# Fitting a minibinder to a DUF536 helix

A long helix offers a binder no deep pocket. At this site on a DUF536 domain-containing protein from Lactobacillales, leucines and other nonpolar residues lie among glutamines and glutamates. The chemical problem is to cover the greasy side chains while leaving their polar neighbors with water or a suitable partner.

The target sequence: MDIEQKNGHFFQSEIQRLSSQLTFKDEQIAELNQQLKQAQKLADQAQQLQLKTQLQLEAEQQKVLALETELQQEEVVSEASANGAENKKGFWRRIFG

The starting binder, a 69-residue minibinder with two helices: SKKLLKILSKLIDVIINVVKIIYEAAKEVKDNGGNPEKIKVLEEHVKQAVKIIKRAGKLIKRIIKKLSN

The two are predicted to dock like this:
Amino acid sequence: MDIEQKNGHFFQSEIQRLSSQLTFKDEQIAELNQQLKQAQKLADQAQQLQLKTQLQLEAEQQKVLALETELQQEEVVSEASANGAENKKGFWRRIFG
Amino acid sequence: SKKLLKILSKLIDVIINVVKIIYEAAKEVKDNGGNPEKIKVLEEHVKQAVKIIKRAGKLIKRIIKKLSN
Repeated sequence: MDIEQKNGHFFQSEIQRLSSQLTFKDEQIAELNQQLKQAQKLADQAQQLQLKTQLQLEAEQQKVLALETELQQEEVVSEASANGAENKKGFWRRIFG
Repeated sequence: SKKLLKILSKLIDVIINVVKIIYEAAKEVKDNGGNPEKIKVLEEHVKQAVKIIKRAGKLIKRIIKKLSN
């Protein structure tokens, strides 16, 4: 492959790469537009969809709140145990480790 | 600890479930046609979902930090 063919091949290769990037970005834009259009088309899916989704999200929110409480309780227990155990383990690891 | 890992797993499940809820809500909006008012309601649900995911993510980061000690 001579220098002119190699330069032409590189230039065509760059055009293909840029075209692929543009196609990918166009696909991303099309997906977002499709999601928006889907939301618009379903607005007649009325109060039942709204209620179902709201109840489902509220249930997940309640799970997060419950898990936060569990975590706070576990942090209290672990801090009490970890302070005693951590001091003991840290001391011995420095000596023997 | 075992309890921290269990809480972590459940928080990850919450994030997965919230994403599924929004995906299904958007798909059902697609299947039944659109009204601008109902699209606004879906947008409010997305905002609520983001808040839930952010709160779960903060708790996940707290657990990971404790497990890294």

All structures and binding outcomes here are computed, not measured. Each variant mutates the parent sequence, meaning the best binder so far, and is compared with it.

## 1. Positions 7 and 56

How do I to A at position 7 and A to Y at position 56 affect the binder? It probably underperforms the parent sequence by a wide margin.

In the parent, I7 rests against target L67, E70 and L71, while A56 grazes target V64. The variant has no reliable modelled pose. Alanine may leave the leucines uncovered, or tyrosine may crowd the interface.

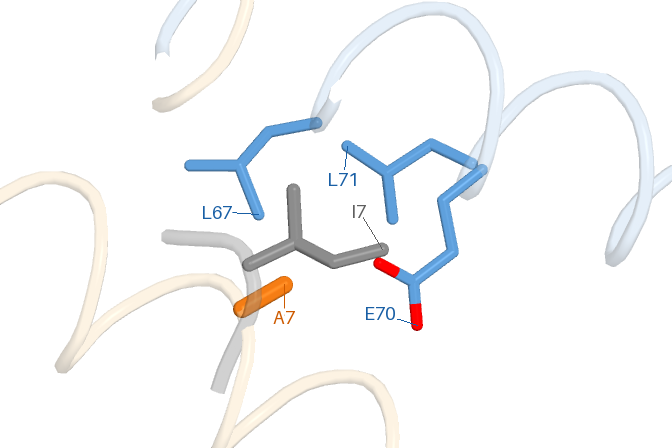
I to A at position 7 beside target L67, E70 and L71, with the old side chain gray, the new one orange and target residues blue. The close-ups each come from a single predicted structure, whose polar contacts are dashed; a bond that most other predictions lack is treated as absent in the text.

## 2. Positions 21 and 32

In the model, do I to N at position 21 and N to R at position 32 tighten or loosen the complex? They loosen it greatly.

The parent's I21 lies on target Q56 and L57, and its N32 brushes target L49. The variant finds no convincing placement, so there are no new contacts to show which mutation is responsible.

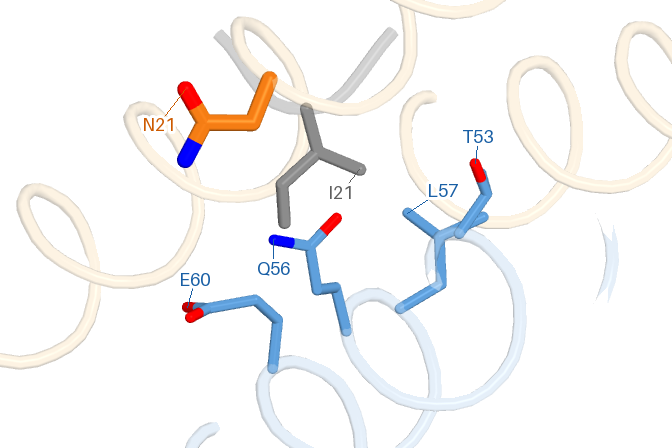
I to N at position 21, overlaid on the parent's pose near target T53, Q56, L57 and E60.

## 3. Positions 11 and 29

True or false: L to E at position 11 and V to W at position 29 change binding very little? False; predicted binding deteriorates.

The binder's L11 covered target L67. In a shifted pose, E11 forms a salt bridge with target K63 but sits near the like-charged target E60. Position 29 goes from skimming target L49 to lying across L42, A43 and A46. These gains may not repay the lost leucine contact and the repulsion.

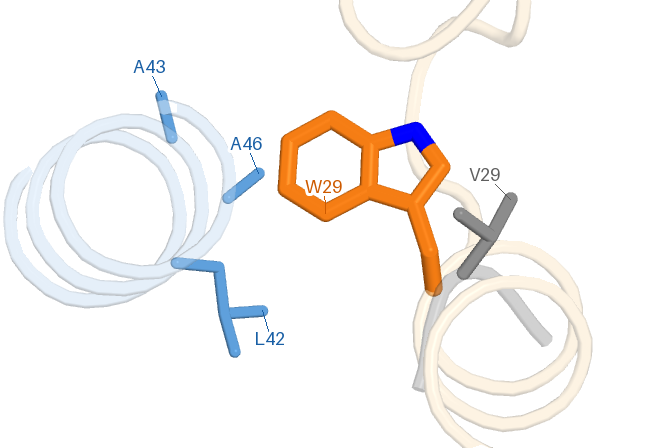
V to W at position 29 near target L42, A43 and A46, with the old binder overlaid on the new pose.

## 4. Positions 6 and 28

Do K to R at position 6 and E to S at position 28 weaken or strengthen the grip? They are predicted to strengthen it, and this variant becomes the parent sequence.

Binder R6 just reaches target E70, where lysine had no steady contact, and S28 brushes target L49 as glutamate did. The contacts explain little, though shedding a negative charge may suit this acidic target.

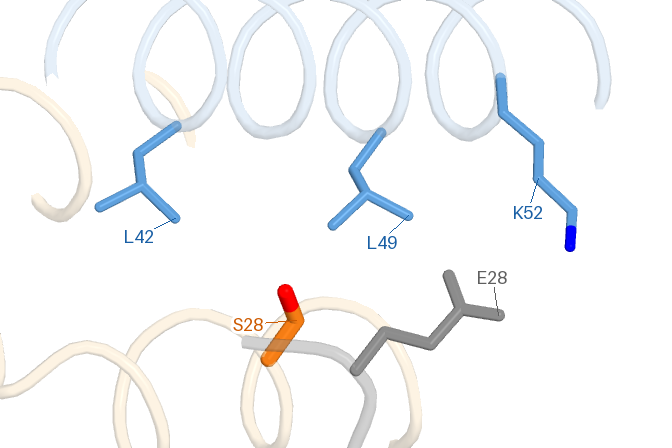
E to S at position 28 near target L42, L49 and K52.

## 5. Positions 7 and 62

How does a variant with I to F at position 7 and R to E at position 62 stack up against the parent? Far behind it in predicted binding.

No dependable pose emerges. An aromatic ring may not fit where I7 meets target L67 and L71. The binder's R62 also paired with target E75, which a glutamate could repel.

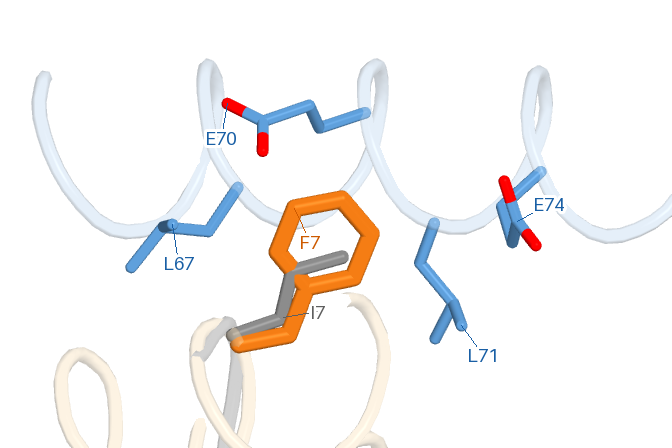
I to F at position 7, overlaid on the parent's pose near target L67, E70, L71 and E74.

## 6. Positions 21 and 28

What do I to S at position 21 and S to V at position 28 do to binding? The variant probably matches the parent sequence, which is kept.

Serine gives up isoleucine's hold on target Q56 and L57, only grazing T53 and Q56. However, binder V28 now settles on target A46 and L49, and binder V18 reaches target L57. These contacts may compensate; at least in this setting, position 21 can be polar.

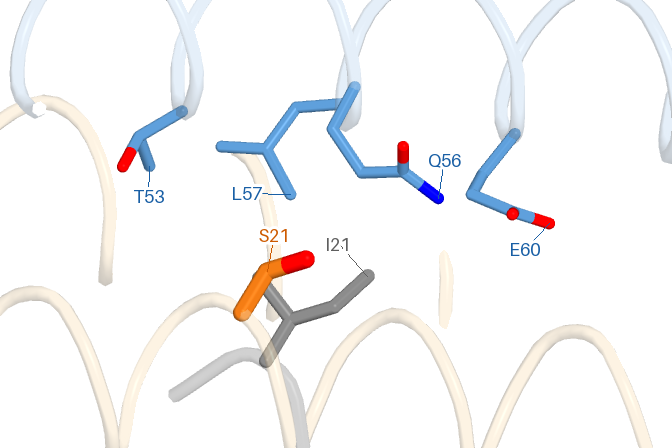
I to S at position 21 near target T53, Q56, L57 and E60.

## 7. Positions 14 and 62

Is the modelled complex tighter or looser with V to S at position 14 and R to M at position 62? Much looser.

The binder's V14 sat against target K63 and V64, whereas S14 hydrogen-bonds to target E60. Methionine loses the salt bridge to target E75 and hardly contacts the helix. New polar links, including binder R6 to target E70, apparently cannot cover these losses.

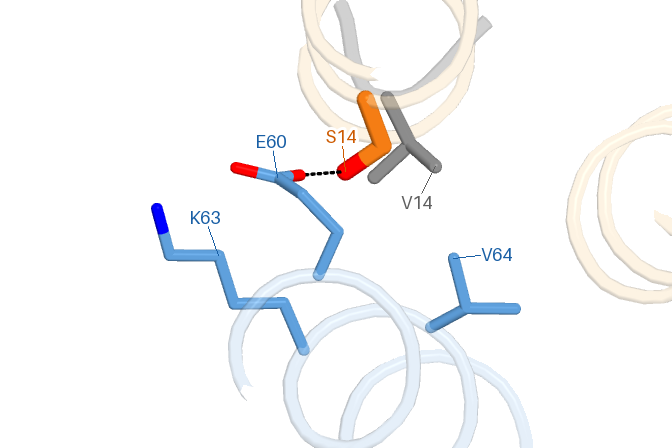
V to S at position 14 near target E60, K63 and V64.

## 8. Positions 37 and 45

True or false: E to L at position 37 and H to K at position 45 leave binding nearly unchanged? False; predicted binding improves, making this the new parent sequence.

Binder L37 meets target A43, where glutamate had no lasting contact. K45 keeps histidine's contacts with target T53 and L57 and hydrogen-bonds to both Q50 and Q54, rather than Q54 alone. Lysine suits this spot, with a greasy stem and a tip that donates hydrogen bonds.

The binder's Q48 loses its bond to target Q54, but its N35 gains bonds to target Q45 and the L42 backbone. Either mutation could drive the improvement.

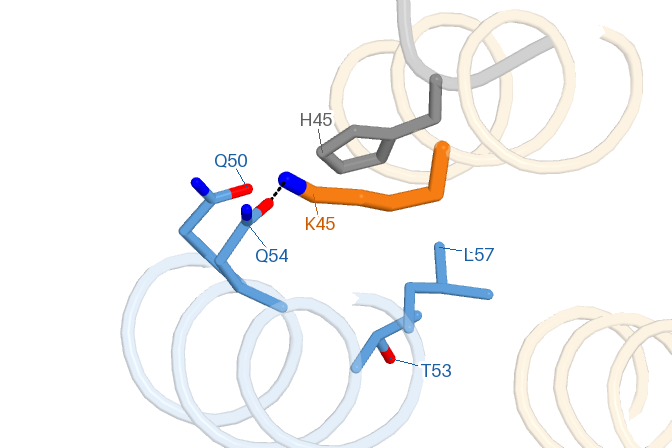
H to K at position 45 among target Q50, T53, Q54 and L57.

## 9. Positions 37 and 38

Is the grip weaker or stronger with L to I at position 37 and K to F at position 38? Neither; the predicted grip is essentially unchanged, and the parent stays.

Binder F38 adds target L42 to lysine's contacts with Q45, A46 and L49. But I37 lets go of target A43, and binder N35 loses its hydrogen bonds, perhaps cancelling the gain.

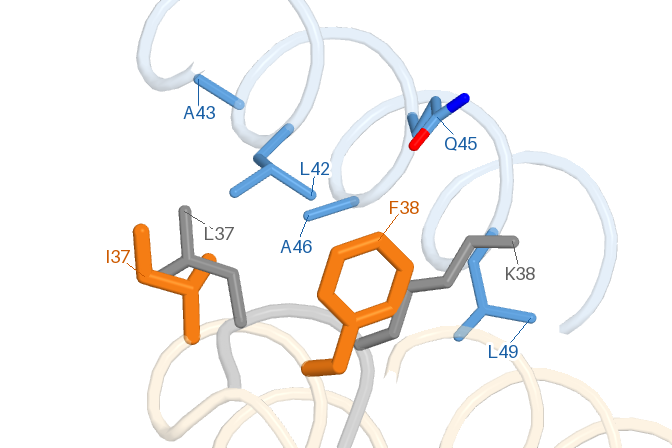
K to F at position 38 and L to I at position 37 beside target L42, A43, Q45, A46 and L49.

## 10. Positions 38 and 41

Where do K to F at position 38 and V to I at position 41 leave the binder? Roughly level with the parent in the prediction, so neither is kept.

Here F38 covers the same target residues as lysine, and I41 adds target A46 to valine's L49 and Q50. Binder N35 again loses its hydrogen bonds, suggesting that the ring disturbs the neighboring loop.

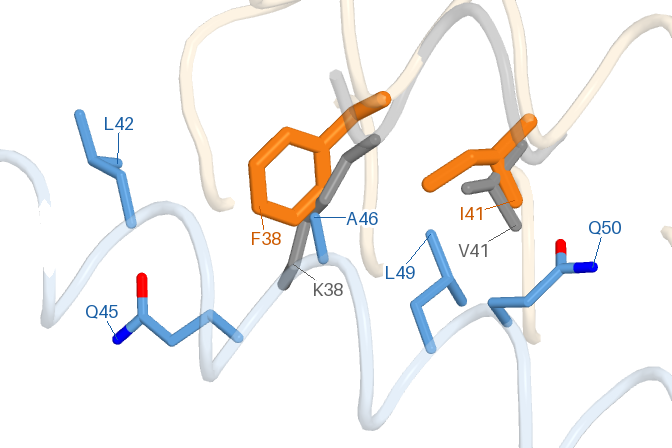
K to F at position 38 and V to I at position 41 beside target L42, Q45, A46, L49 and Q50.

## 11. Positions 55 and 63

How do R to V at position 55 and I to Q at position 63 affect binding? The variant probably performs like the parent, which remains.

Binder positions 55 and 63 still touch target V64 and L71, respectively. The salt bridges from binder R55 to target E68 and binder R62 to target E75 both vanish, so neither seems essential. That casts suspicion on the loss of V14 in variant 7.

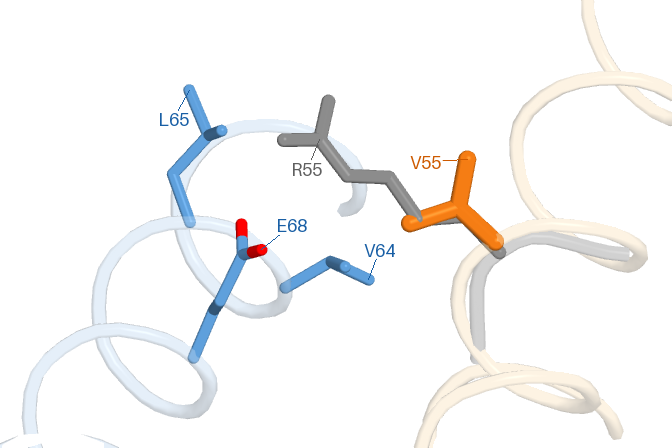
R to V at position 55 near target V64, L65 and E68.

## 12. Positions 7 and 21

Do I to V at position 7 and I to L at position 21 tighten or loosen the modelled complex? They loosen it sharply.

Binder L21 preserves the contacts with target Q56 and L57. V7, only one carbon shorter than isoleucine, keeps target L67 but loses E70 and L71. Position 7 is the likelier cause, although it is not changed alone.

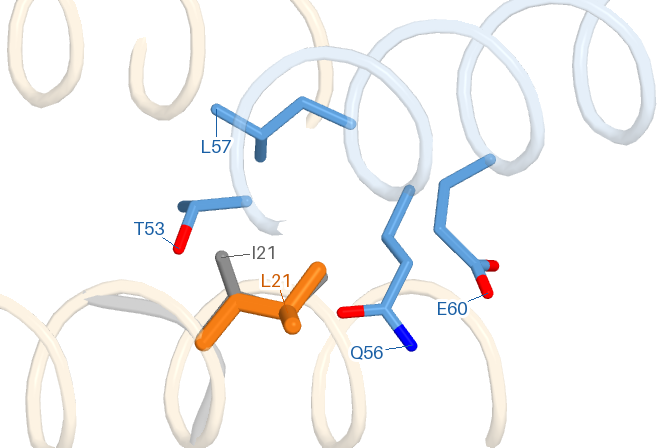
I to L at position 21 near target T53, Q56, L57 and E60, with the old binder overlaid on the new pose.

## 13. Positions 38 and 46

True or false: K to M at position 38 and V to T at position 46 make little difference? False; computed binding improves, and the variant becomes the parent sequence.

Binder M38 lies on target Q45, A46 and L49 as lysine did, plausibly suiting this largely nonpolar patch because it is flexible but uncharged. Binder N32 also gains a hydrogen bond to target Q45. Position 46 has no steady target contact before or after, though an indirect contribution remains possible.

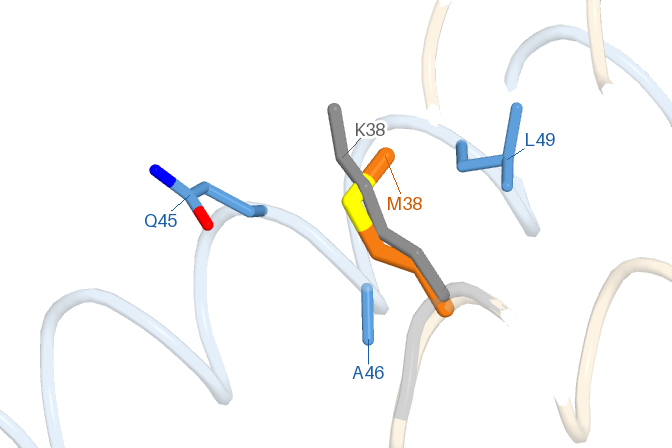
K to M at position 38 against target Q45, A46 and L49.

## 14. Positions 3 and 66

Do K to R at position 3 and K to L at position 66 strengthen or weaken the grip? Neither, by the prediction, so the parent stands.

Binder R3 adds a salt bridge to its contact with target E74, while L66 still touches target E75 but cannot pair with its charge. This looks like an even trade.

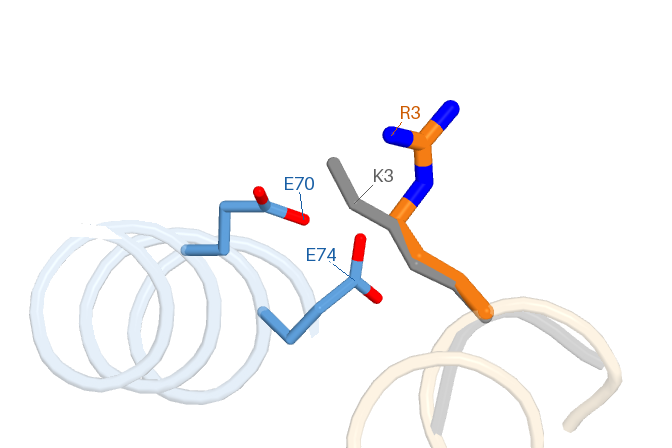
K to R at position 3 near target E70 and E74.

## 15. Positions 48 and 68

How does the variant with Q to F at position 48 and S to A at position 68 compare? About level in modelled binding, and it is not adopted.

Binder Q48 touched target L57; phenylalanine also reaches Q54, E58 and Q61. These added neighbors are polar and may offer a ring little. Binder position 68 makes no lasting contact either way.

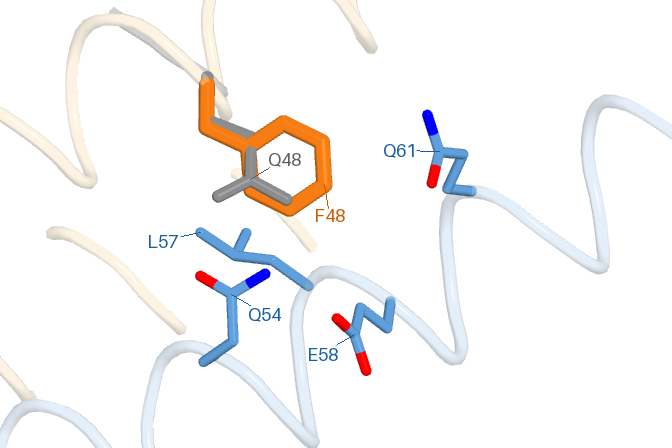
Q to F at position 48 among target Q54, L57, E58 and Q61.

## 16. Positions 17 and 48

What effect do N to F at position 17 and Q to M at position 48 have? The variant probably matches the parent, which carries on.

Binder F17 rests on target E60 just as asparagine did, and M48 extends from target L57 to Q54 and E58. Again, greasy side chains over polar surface seem to earn little.

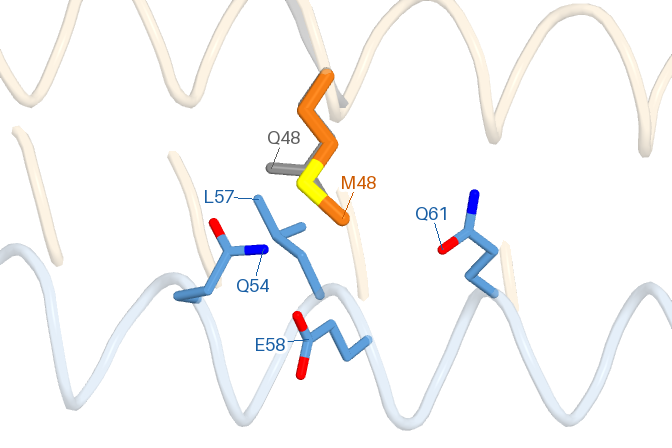
Q to M at position 48 near target Q54, L57, E58 and Q61.

## 17. Positions 3 and 44

Does the modelled complex tighten or loosen with K to R at position 3 and E to Q at position 44? Neither, and the parent is retained.

Binder R3 again bridges to target E74, and position 44 still has no steady target contact. Water may compete too well for such an ion pair to add much.

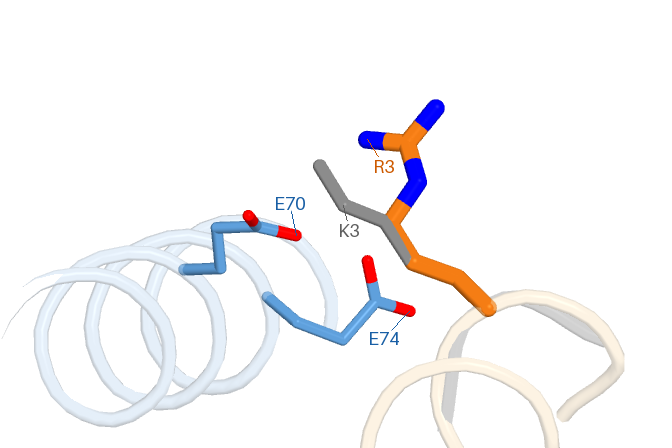
K to R at position 3 beside target E70 and E74.

## 18. Positions 3 and 55

True or false: K to R at position 3 and R to H at position 55 barely alter binding? True in the prediction, so the parent is unchanged.

Binder R3 now pairs with both target E70 and E74. H55 stays on target V64 and swaps arginine's salt bridge with E68 for a hydrogen bond. The exact charge pairing appears negotiable.

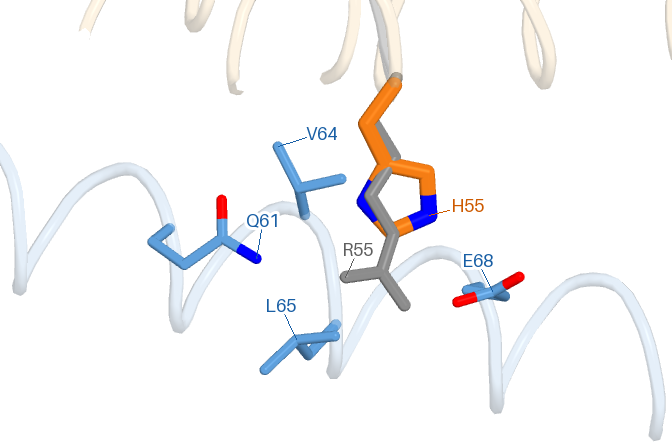
R to H at position 55 near target Q61, V64, L65 and E68.

## What this target wants

The best design is variant 13, which carries the mutations of variants 4 and 8 along with its own. It is predicted to bind far better than the starting binder, with a confidently modelled interface.

Its sequence: SKKLLRILSKLIDVIINVVKIIYEAAKSVKDNGGNPLMIKVLEEKTKQAVKIIKRAGKLIKRIIKKLSN

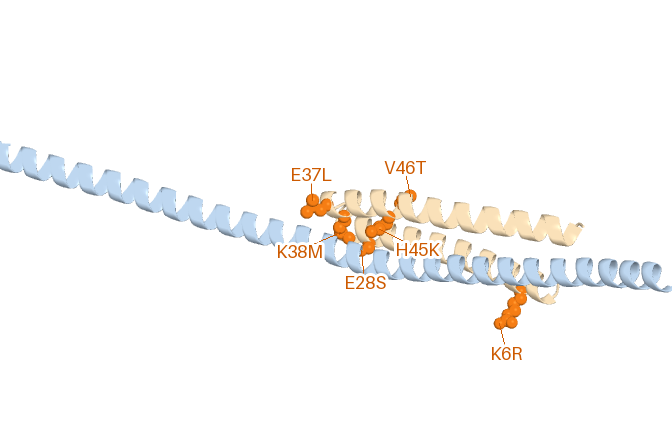
The final complex, with the target pale blue, the binder pale orange and side chains that differ from the start as orange spheres.

The predictions favor an aliphatic stripe along the target's L57, V64, L67 and L71, supplied by binder I7, L11, V14, V18, I21, I52 and I63. Isoleucine looks best at position 7, since every variant replacing it falls far behind, although mutations always come in pairs. Positions 21 and 63 can accept some polar residues.

Near the binder's loop, they favor uncharged L37 and M38 over target L42, A43, A46 and L49, with binder N32 and N35 hydrogen-bonding to target Q45. Further along, binder K45 offers hydrogen bonds to target Q50 and Q54. Basic residues at binder positions 3, 55, 62 and 66 complement the target's glutamates, but individual salt bridges appear replaceable.

The models argue against resizing position 7, making positions 11 or 14 polar, and placing acids near the target's glutamates. Extra bulk at positions 17 and 48 brings no predicted gain.